# Editing a nanobody against a DUF3168 protein

The target is a DUF3168 domain-containing protein from the Rhizobium/Agrobacterium group, possibly just one domain of it. Its site consists mainly of strands, with nonpolar and polar side chains, bordered by an acidic loop.

Target sequence: MSAQVDYHKALYALMTGNAALMSLIDGVHDRVPEKPFKTKNAYVSFGSAVVVDDGADCIVSDIHTRQIDVWSRKVGSIECGRIVDAVKKAVHDKDITLDDGQTVHALVDLSRIILDADGLTWHGILQVTASIEDIG

Starting nanobody: QVQLVESGGGLVQAGGSLRLSCAASGINFRVYKMAWYRQDPGKQRALVARINQFGRIKYDDSVKGRFTISRDNAKNTVHLQMNSLKPEDTAVYYCNAETALGEENYWGQGTQVTVSS

Co-folded model of the target and the binder:
Amino acid sequence: MSAQVDYHKALYALMTGNAALMSLIDGVHDRVPEKPFKTKNAYVSFGSAVVVDDGADCIVSDIHTRQIDVWSRKVGSIECGRIVDAVKKAVHDKDITLDDGQTVHALVDLSRIILDADGLTWHGILQVTASIEDIG
Amino acid sequence: QVQLVESGGGLVQAGGSLRLSCAASGINFRVYKMAWYRQDPGKQRALVARINQFGRIKYDDSVKGRFTISRDNAKNTVHLQMNSLKPEDTAVYYCNAETALGEENYWGQGTQVTVSS
């Protein structure tokens, strides 16, 4: 099982298992459906996945960074910020156990909010990072 | 405003010790990769030691066994314990903070370390 796939699954489970976050959004999507905005006018999706060698002495591990995207057509940037904060509370500073039994620690190292090019959608961007050992 | 403030540099005899400290403000310290670099006149800054946000450490080969990097996330500080100092260790030492993908990269103003015979 790929560490990248396991990390994705773990982040998905943290978000969908968080009632406060799920109350604010229509869903969390790996593959965004054709009409993702429902009654809450917001959803979460996954963006880029970047994997780089940790470069640490004495340990073989990779740094995994996964982008999480918040899409909001609520009233303004403040409402998008509340969703971004709820995503942070769901995934930041969390210990998760991967399928191979390894426990990893996830940190949100960057977040920002921009207005999408359509002028209607607020876009929250989070980057969530963990160090994952190569158990071979 | 982001600030990295180094301290602990100075003049020391060969074989002596110094402890460098870097205090960070204006960032969420625990999510940054922290490092010490050195710079010799006319050269690019070179990595001395790095400790990332997960506690993983890398040293330049020339300092292994003599220098120890550590971080205190509660106090937003990173330290470099420099033992068995040699004249070759004379340089300006810089504190560095960087995010995982390099989106943010901050430097201190540097602290002079001078090791005399």
């Amino acid at each position: 099982m790929s560490a990248q796939v396991d990390y994705h699954k773990a982040l998905y489970a943290l978000m969908t298992g968080n009632a406060a976050l799920m109350s604010l959004i229509d869903g969390v999507h790996d593959r965004v459906p054709e009409k993702p905005f429902k009654t809450k006018n917001a959803y979460v999706s996954f963006g880029s996945a970047v994997v780089v060698d940790d470069g640490a002495d004495c340990i073989v591990s990779d740094i995994h960074t996964r982008q999480i995207d918040v899409w909001s057509r609520k009233v303004g940037s403040i409402e998008c910020g509340r969703i971004v904060d709820a995503v942070k509370k769901a995934v930041h500073d969390k210990d998760i156990t991967l399928d191979d039994g390894q426990t990893v620690h996830a940190l949100v190292d960057l977040s920002r909010i921009i207005l999408d090019a359509d002028g209607l959608t607020w876009h929250g961007i989070l980057q969530v990072t963990a160090s994952i050992e190569d158990i071979g | 405003q982001v600030q990295l403030v180094e301290s602990g540099g100075g003049l020391v005899q060969a074989g002596g010790s110094l402890r460098l400290s870097c205090a960070a403000s204006g960032i969420n310290f625990r999510v940054y990769k922290m490092a010490w670099y050195r710079q010799d006149p006319g050269k690019q800054r070179a990595l001395v030691a790095r400790i990332n946000q997960f506690g993983r450490i890398k040293y330049d080969d020339s300092v292994k066994g003599r220098f120890t990097i550590s971080r205190d996330n509660a106090k937003n500080t990173v330290h470099l314990q420099m033992n068995s100092l040699k004249p070759e260790d004379t340089a300006v030492y810089y504190c560095n903070a960087e995010t995982a993908l390099g989106e943010e990269n901050y430097w201190g103003q540097g602290t002079q370390v001078t090791v005399s015979s």

Numbering runs sequentially along each chain, without an antibody scheme. All structures and outcomes here are computed, with predicted interface scores standing in for measured affinities. Each step edits the binder and is compared with the baseline, the best design so far.

## Step 1: N28Y and F54V

How does the binder fare with N28Y in CDR1 and F54V in CDR2?

Prediction: It scores far below the baseline, with no reliable pose. N28 has no steady contact, but F54 rests against target I63, L107, T129, A130 and S131. Valine is probably too small to cover that patch, though the edits are not tested separately.

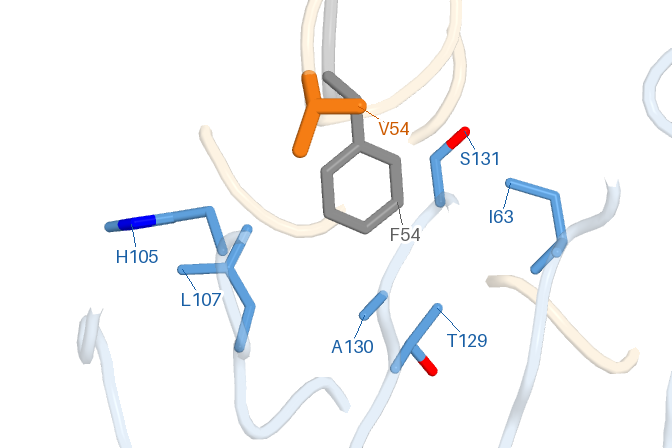
F54V near target I63, L107 and T129, with the old side chain gray, the new one orange and target residues blue. The close-ups each come from a single predicted structure, whose polar contacts are dashed; the description keeps to bonds found in a majority of the models.

## Step 2: R56Y and K58S

What follows from R56Y and K58S, both in CDR2?

Prediction: Binding is predicted to weaken, and the pose is uncertain. In the baseline, R56 forms a salt bridge with target D54 and touches I59, while K58 lies against target D57. Removing positive charge beside this acidic loop is a plausible cost.

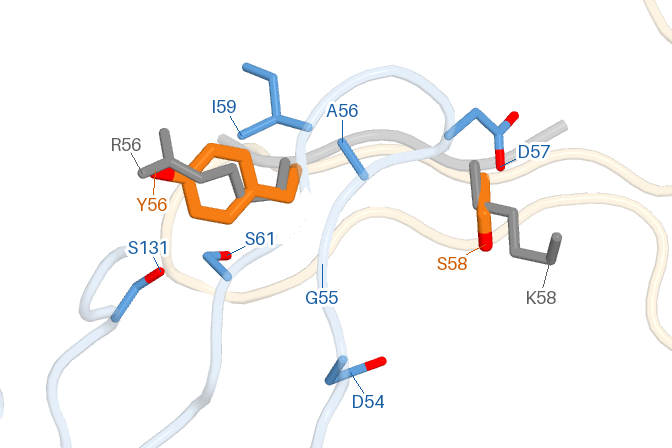
R56Y and K58S near target D54, D57 and I59.

## Step 3: N52K and L101I

What happens with N52K in CDR2 and L101I in CDR3?

Prediction: Predicted affinity falls sharply, and no dependable pose emerges. Originally, N52 hydrogen-bonds to target D54, and L101 sits against target V50 and T65. Lysine may be too long, or isoleucine may branch too near the backbone.

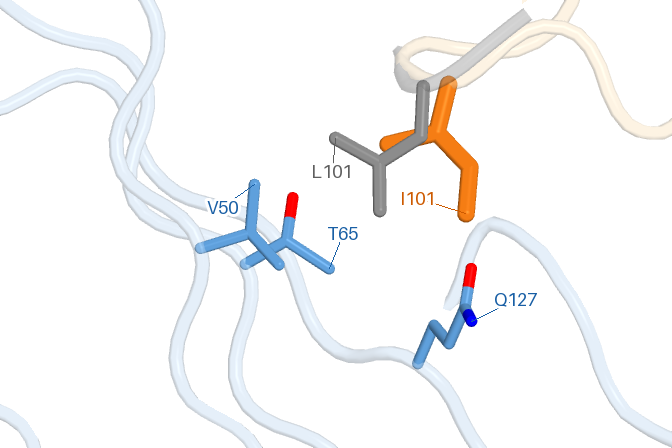
L101I near target V50, T65 and Q127.

## Step 4: R30S and V31P

How do R30S and V31P in CDR1 affect the design?

Prediction: It scores below the baseline and cannot be placed confidently. Serine cannot reproduce R30's salt bridge with target D93. Proline may distort the loop where V31 meets target L107 and D109.

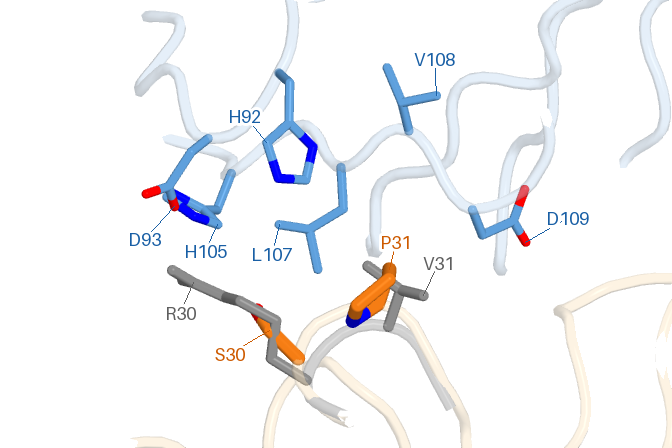
R30S and V31P near target D93, L107 and D109.

## Step 5: N52R and E103L

What comes of N52R in CDR2 with E103L in CDR3?

Prediction: Predicted affinity decreases greatly, with the pose unresolved. The edits replace N52, which bonds to target D54, and E103, which touches target L110. As in step 3, a long positive residue at binder position 52 may not fit, despite the nearby acid.

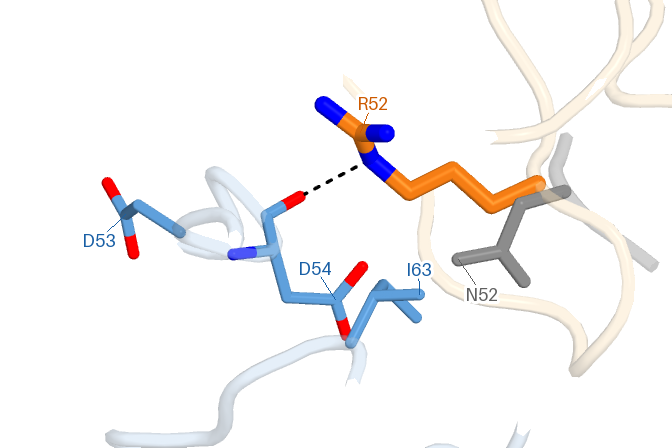
N52R near target D53, D54 and I63.

## Step 6: Y32K and N52D

What is the effect of Y32K in CDR1 and N52D in CDR2?

Prediction: The pair is predicted to strengthen binding, and both edits enter the baseline. Y32 had no steady contact, whereas K32 grazes target D109. D52 exchanges a hydrogen bond to target D54 for a nearby like charge, which alone would not explain a gain.

Elsewhere, binder R56 gains contact with target I63, the A100 backbone bonds to target D109, and E104 reaches target L110. R56 loses packing against target D54 while keeping the salt bridge, and K58 loosens from target D57. The new contacts may outweigh these costs, but neither edit can be credited alone.

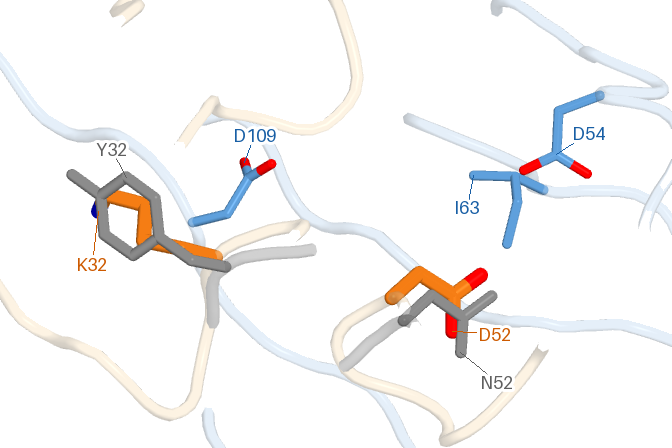
Y32K and N52D near target D54, I63 and D109.

## Step 7: F54W and K58G

How does CDR2 respond to F54W and K58G?

Prediction: The variant scores well below the baseline. W54 keeps F54's partners and adds a hydrogen bond to the backbone of target H105, while G58 gives up a faint touch on the acidic loop. Binder R30 also gains target H105 and L107, and K33 pairs with target D54.

However, binder R50 and I57 lose their bonds to the loop's backbone, and R56 leaves target I63. A bigger ring or a more flexible backbone may shift CDR2, so added contacts need not mean a better fit.

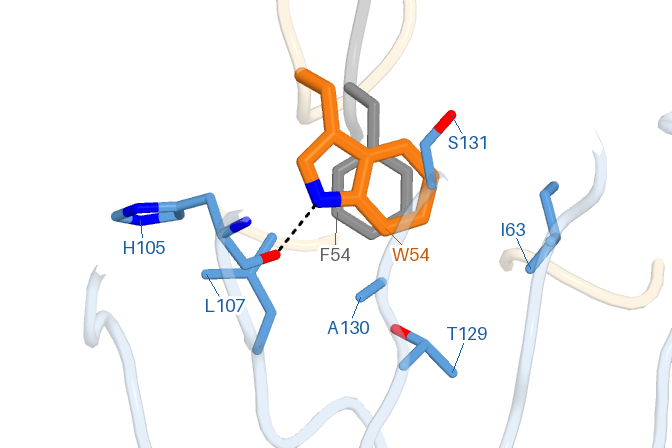
F54W near target I63, H105, L107 and T129.

## Step 8: F54P and R56P

What do F54P and R56P do in CDR2?

Prediction: Predicted affinity falls steeply, leaving no trustworthy pose. Gone are F54's ring and R56's side chain, which in this baseline pairs with target D54, hydrogen-bonds to S61 and lies along A56, I59 and I63. The prolines may also bend the loop.

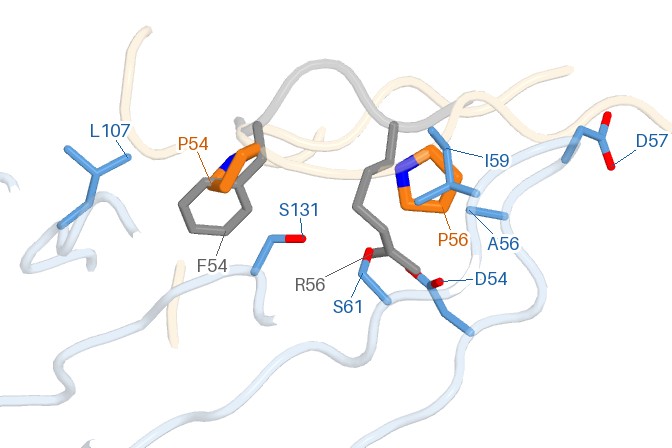
F54P and R56P laid onto the earlier design's pose, near target D54, S61 and L107.

## Step 9: R56L and I57N

Where do R56L and I57N in CDR2 leave the design?

Prediction: Binding is predicted to weaken. N57 preserves I57's backbone hydrogen bond with target D57, but L56 touches only target A56. Leucine supplies neither charge nor side-chain hydrogen bonds, making the loss of arginine the likelier cause.

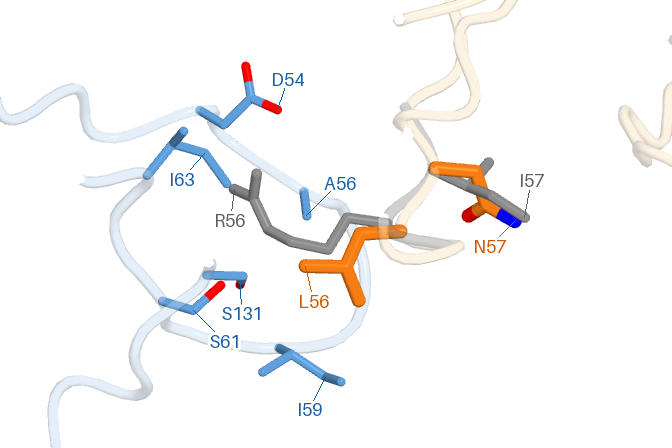
R56L and I57N near target D54, A56 and S61.

## Step 10: V31T and Y59R

How do V31T in CDR1 and Y59R in CDR2 compare with the baseline?

Prediction: Predicted affinity decreases. R59 keeps the backbone bond to target D57 and adds a salt bridge there, and K32 gains a bond to target D109's backbone. T31 still meets D109 but loses V31's contact with target L107. That nonpolar contact may matter more than an added charge pair.

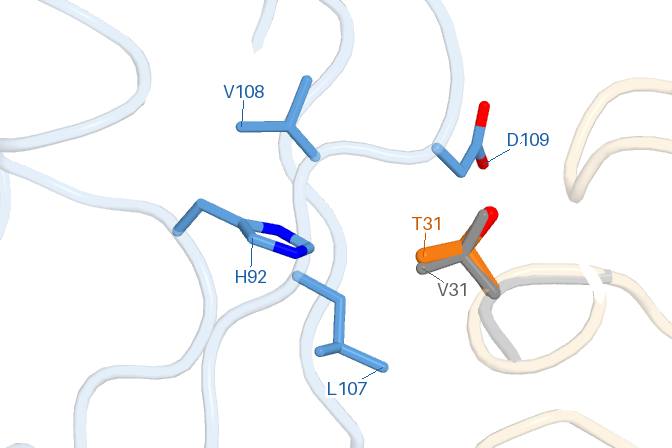
V31T near target L107, V108 and D109.

## Step 11: N28D and Q53P

What results from N28D in CDR1 and Q53P in CDR2?

Prediction: Predicted affinity rises, and both edits are carried forward. Unlike N28, D28 brushes target K88, an opposite charge. P53 touches target L107 more lightly than Q53 did, and binder K32 gains a hydrogen bond to target D109's backbone. That bond also appears in step 10, so it is no guarantee. Charge attraction or a stiffer CDR2 may help, but the contacts do not settle it.

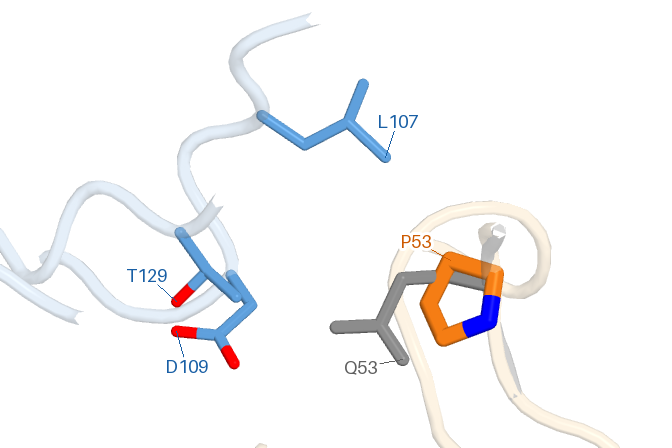
Q53P near target L107, D109 and T129.

## Step 12: V31H and L101F

What happens with V31H in CDR1 and L101F in CDR3?

Prediction: The design scores far below the baseline, and its placement is unreliable. Rings may crowd the spaces where V31 meets target L107 and D109, and where L101 meets target V50 and T65.

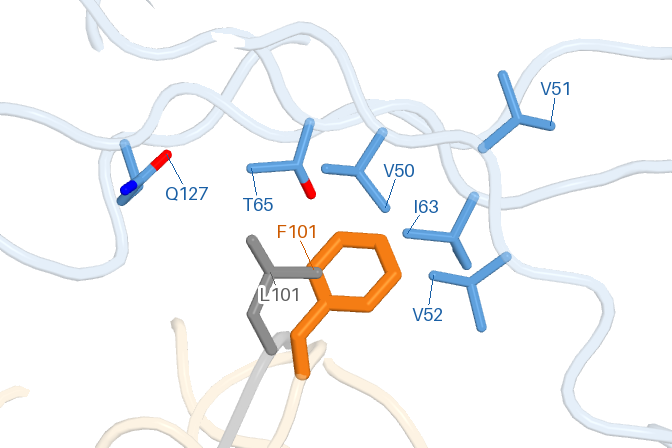
L101F laid onto the earlier design's pose, near target V50, V52 and T65.

## Step 13: R30G and T99D

How does the binder fare with R30G in CDR1 and T99D in CDR3?

Prediction: Binding is predicted to weaken greatly, with no convincing pose. Glycine removes the salt bridge to target D93. T99 lies against target D109, where an aspartate could be repelled.

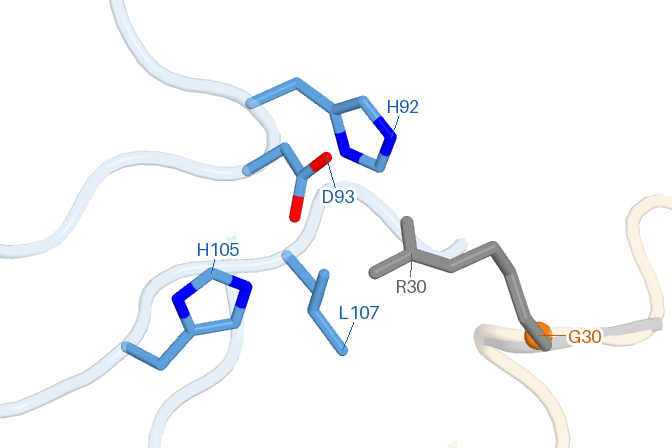
R30G laid onto the earlier design's pose, near target H92, D93 and H105.

## Step 14: K58M and E103T

What follows from K58M in CDR2 and E103T in CDR3?

Prediction: Predicted affinity is essentially unchanged, and the baseline stays. M58 rests on target A56, where K58 only skimmed the loop. T103 keeps E103's contact with target L110 and hydrogen bond to Q127. Neither position appears to need its charge.

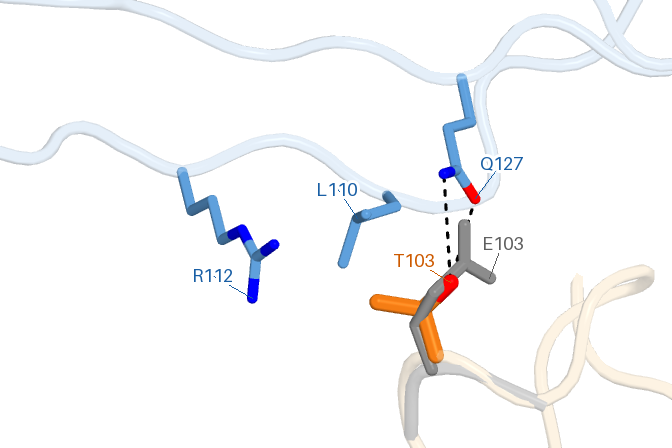
E103T near target L110, R112 and Q127.

## Step 15: R56D and L101V

What is the effect of R56D in CDR2 and L101V in CDR3?

Prediction: Predicted affinity falls a long way, and the pose is in doubt. Aspartate puts a negative charge where R56 pairs with target D54. Valine shortens the side chain that spans target V50 and T65. Either could be costly.

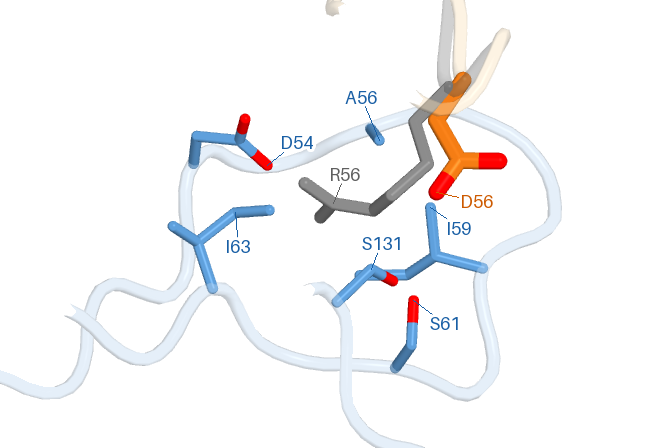
R56D laid onto the earlier design's pose, near target D54, S61 and I63.

## Step 16: T99H and L101V

How do T99H and L101V in CDR3 affect the design?

Prediction: It scores far below the baseline. H99 replaces T99's packing on target D109 with a hydrogen bond to that residue's backbone, which binder K32 no longer holds. V101 keeps target T65 but misses V50, and E103 and E104 lose packing on target L110. CDR3 seems to sit less snugly, through either edit or both.

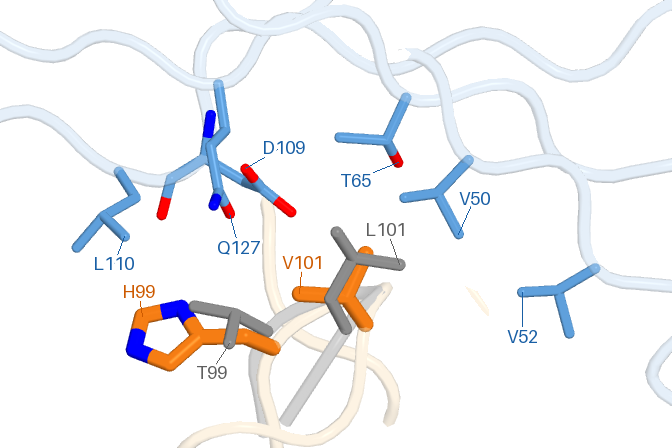
T99H and L101V near target V50, T65, D109 and L110.

## Step 17: K32Y and E103R

What comes of K32Y in CDR1 with E103R in CDR3?

Prediction: Predicted affinity decreases. Y32 loses lysine's bond to target D109's backbone. Binder T99 and A100 also leave D109, and E104 leaves target L110. R103 still touches L110 but loses the Q127 bond and approaches the like charge of target R112. This partly reverses step 6, suggesting that K32 helps seat CDR3, though repulsion may contribute too.

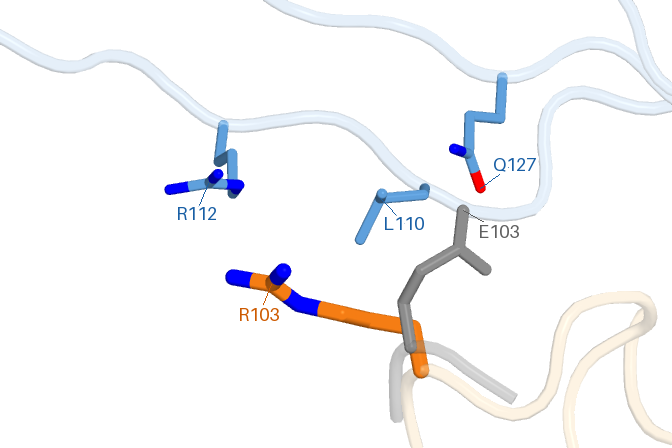
E103R near target L110, R112 and Q127.

## The final design

The best design comes from step 11 and carries N28D, Y32K, N52D and Q53P. It scores far above the start, with a moderately confident interface.

Final sequence: QVQLVESGGGLVQAGGSLRLSCAASGIDFRVKKMAWYRQDPGKQRALVARIDPFGRIKYDDSVKGRFTISRDNAKNTVHLQMNSLKPEDTAVYYCNAETALGEENYWGQGTQVTVSS

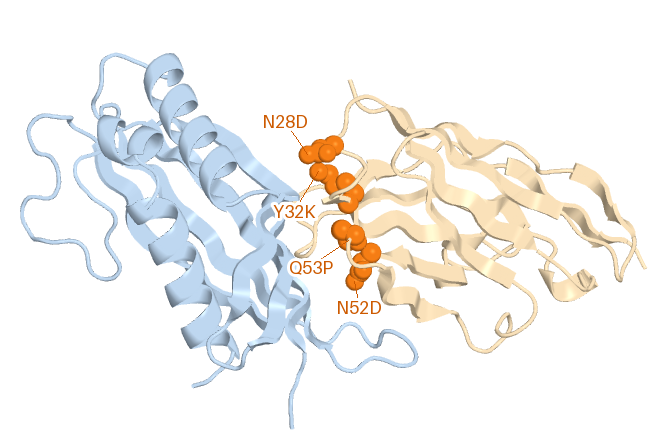
The final complex, with the target pale blue, the binder pale orange and side chains that differ from the start as orange spheres.

## What this target wants from a binder

Because the edits come in pairs, each preference is an inference. On the strands, the predictions favor closely fitted nonpolar binder side chains: F54 over target I63, L107 and T129–S131, V31 against target L107, and L101 across target V50 and T65.

They also favor long positive side chains at binder R56, for target D54 and S61, and R30, for target D93. Binder K32, T99 and the A100 backbone gather around target D109. Binder R50, I57, Y59 and K64 hold the acidic loop, mostly through bonds involving backbone atoms. D28, D52 and P53 accompany predicted gains, while position 58 accepts methionine and position 103 accepts a polar threonine.

The predictions discourage resizing binder positions 31, 54 and 101, removing the arginines at 30 and 56, placing aspartate or histidine at 99, and adding long positive side chains at 52 or 103.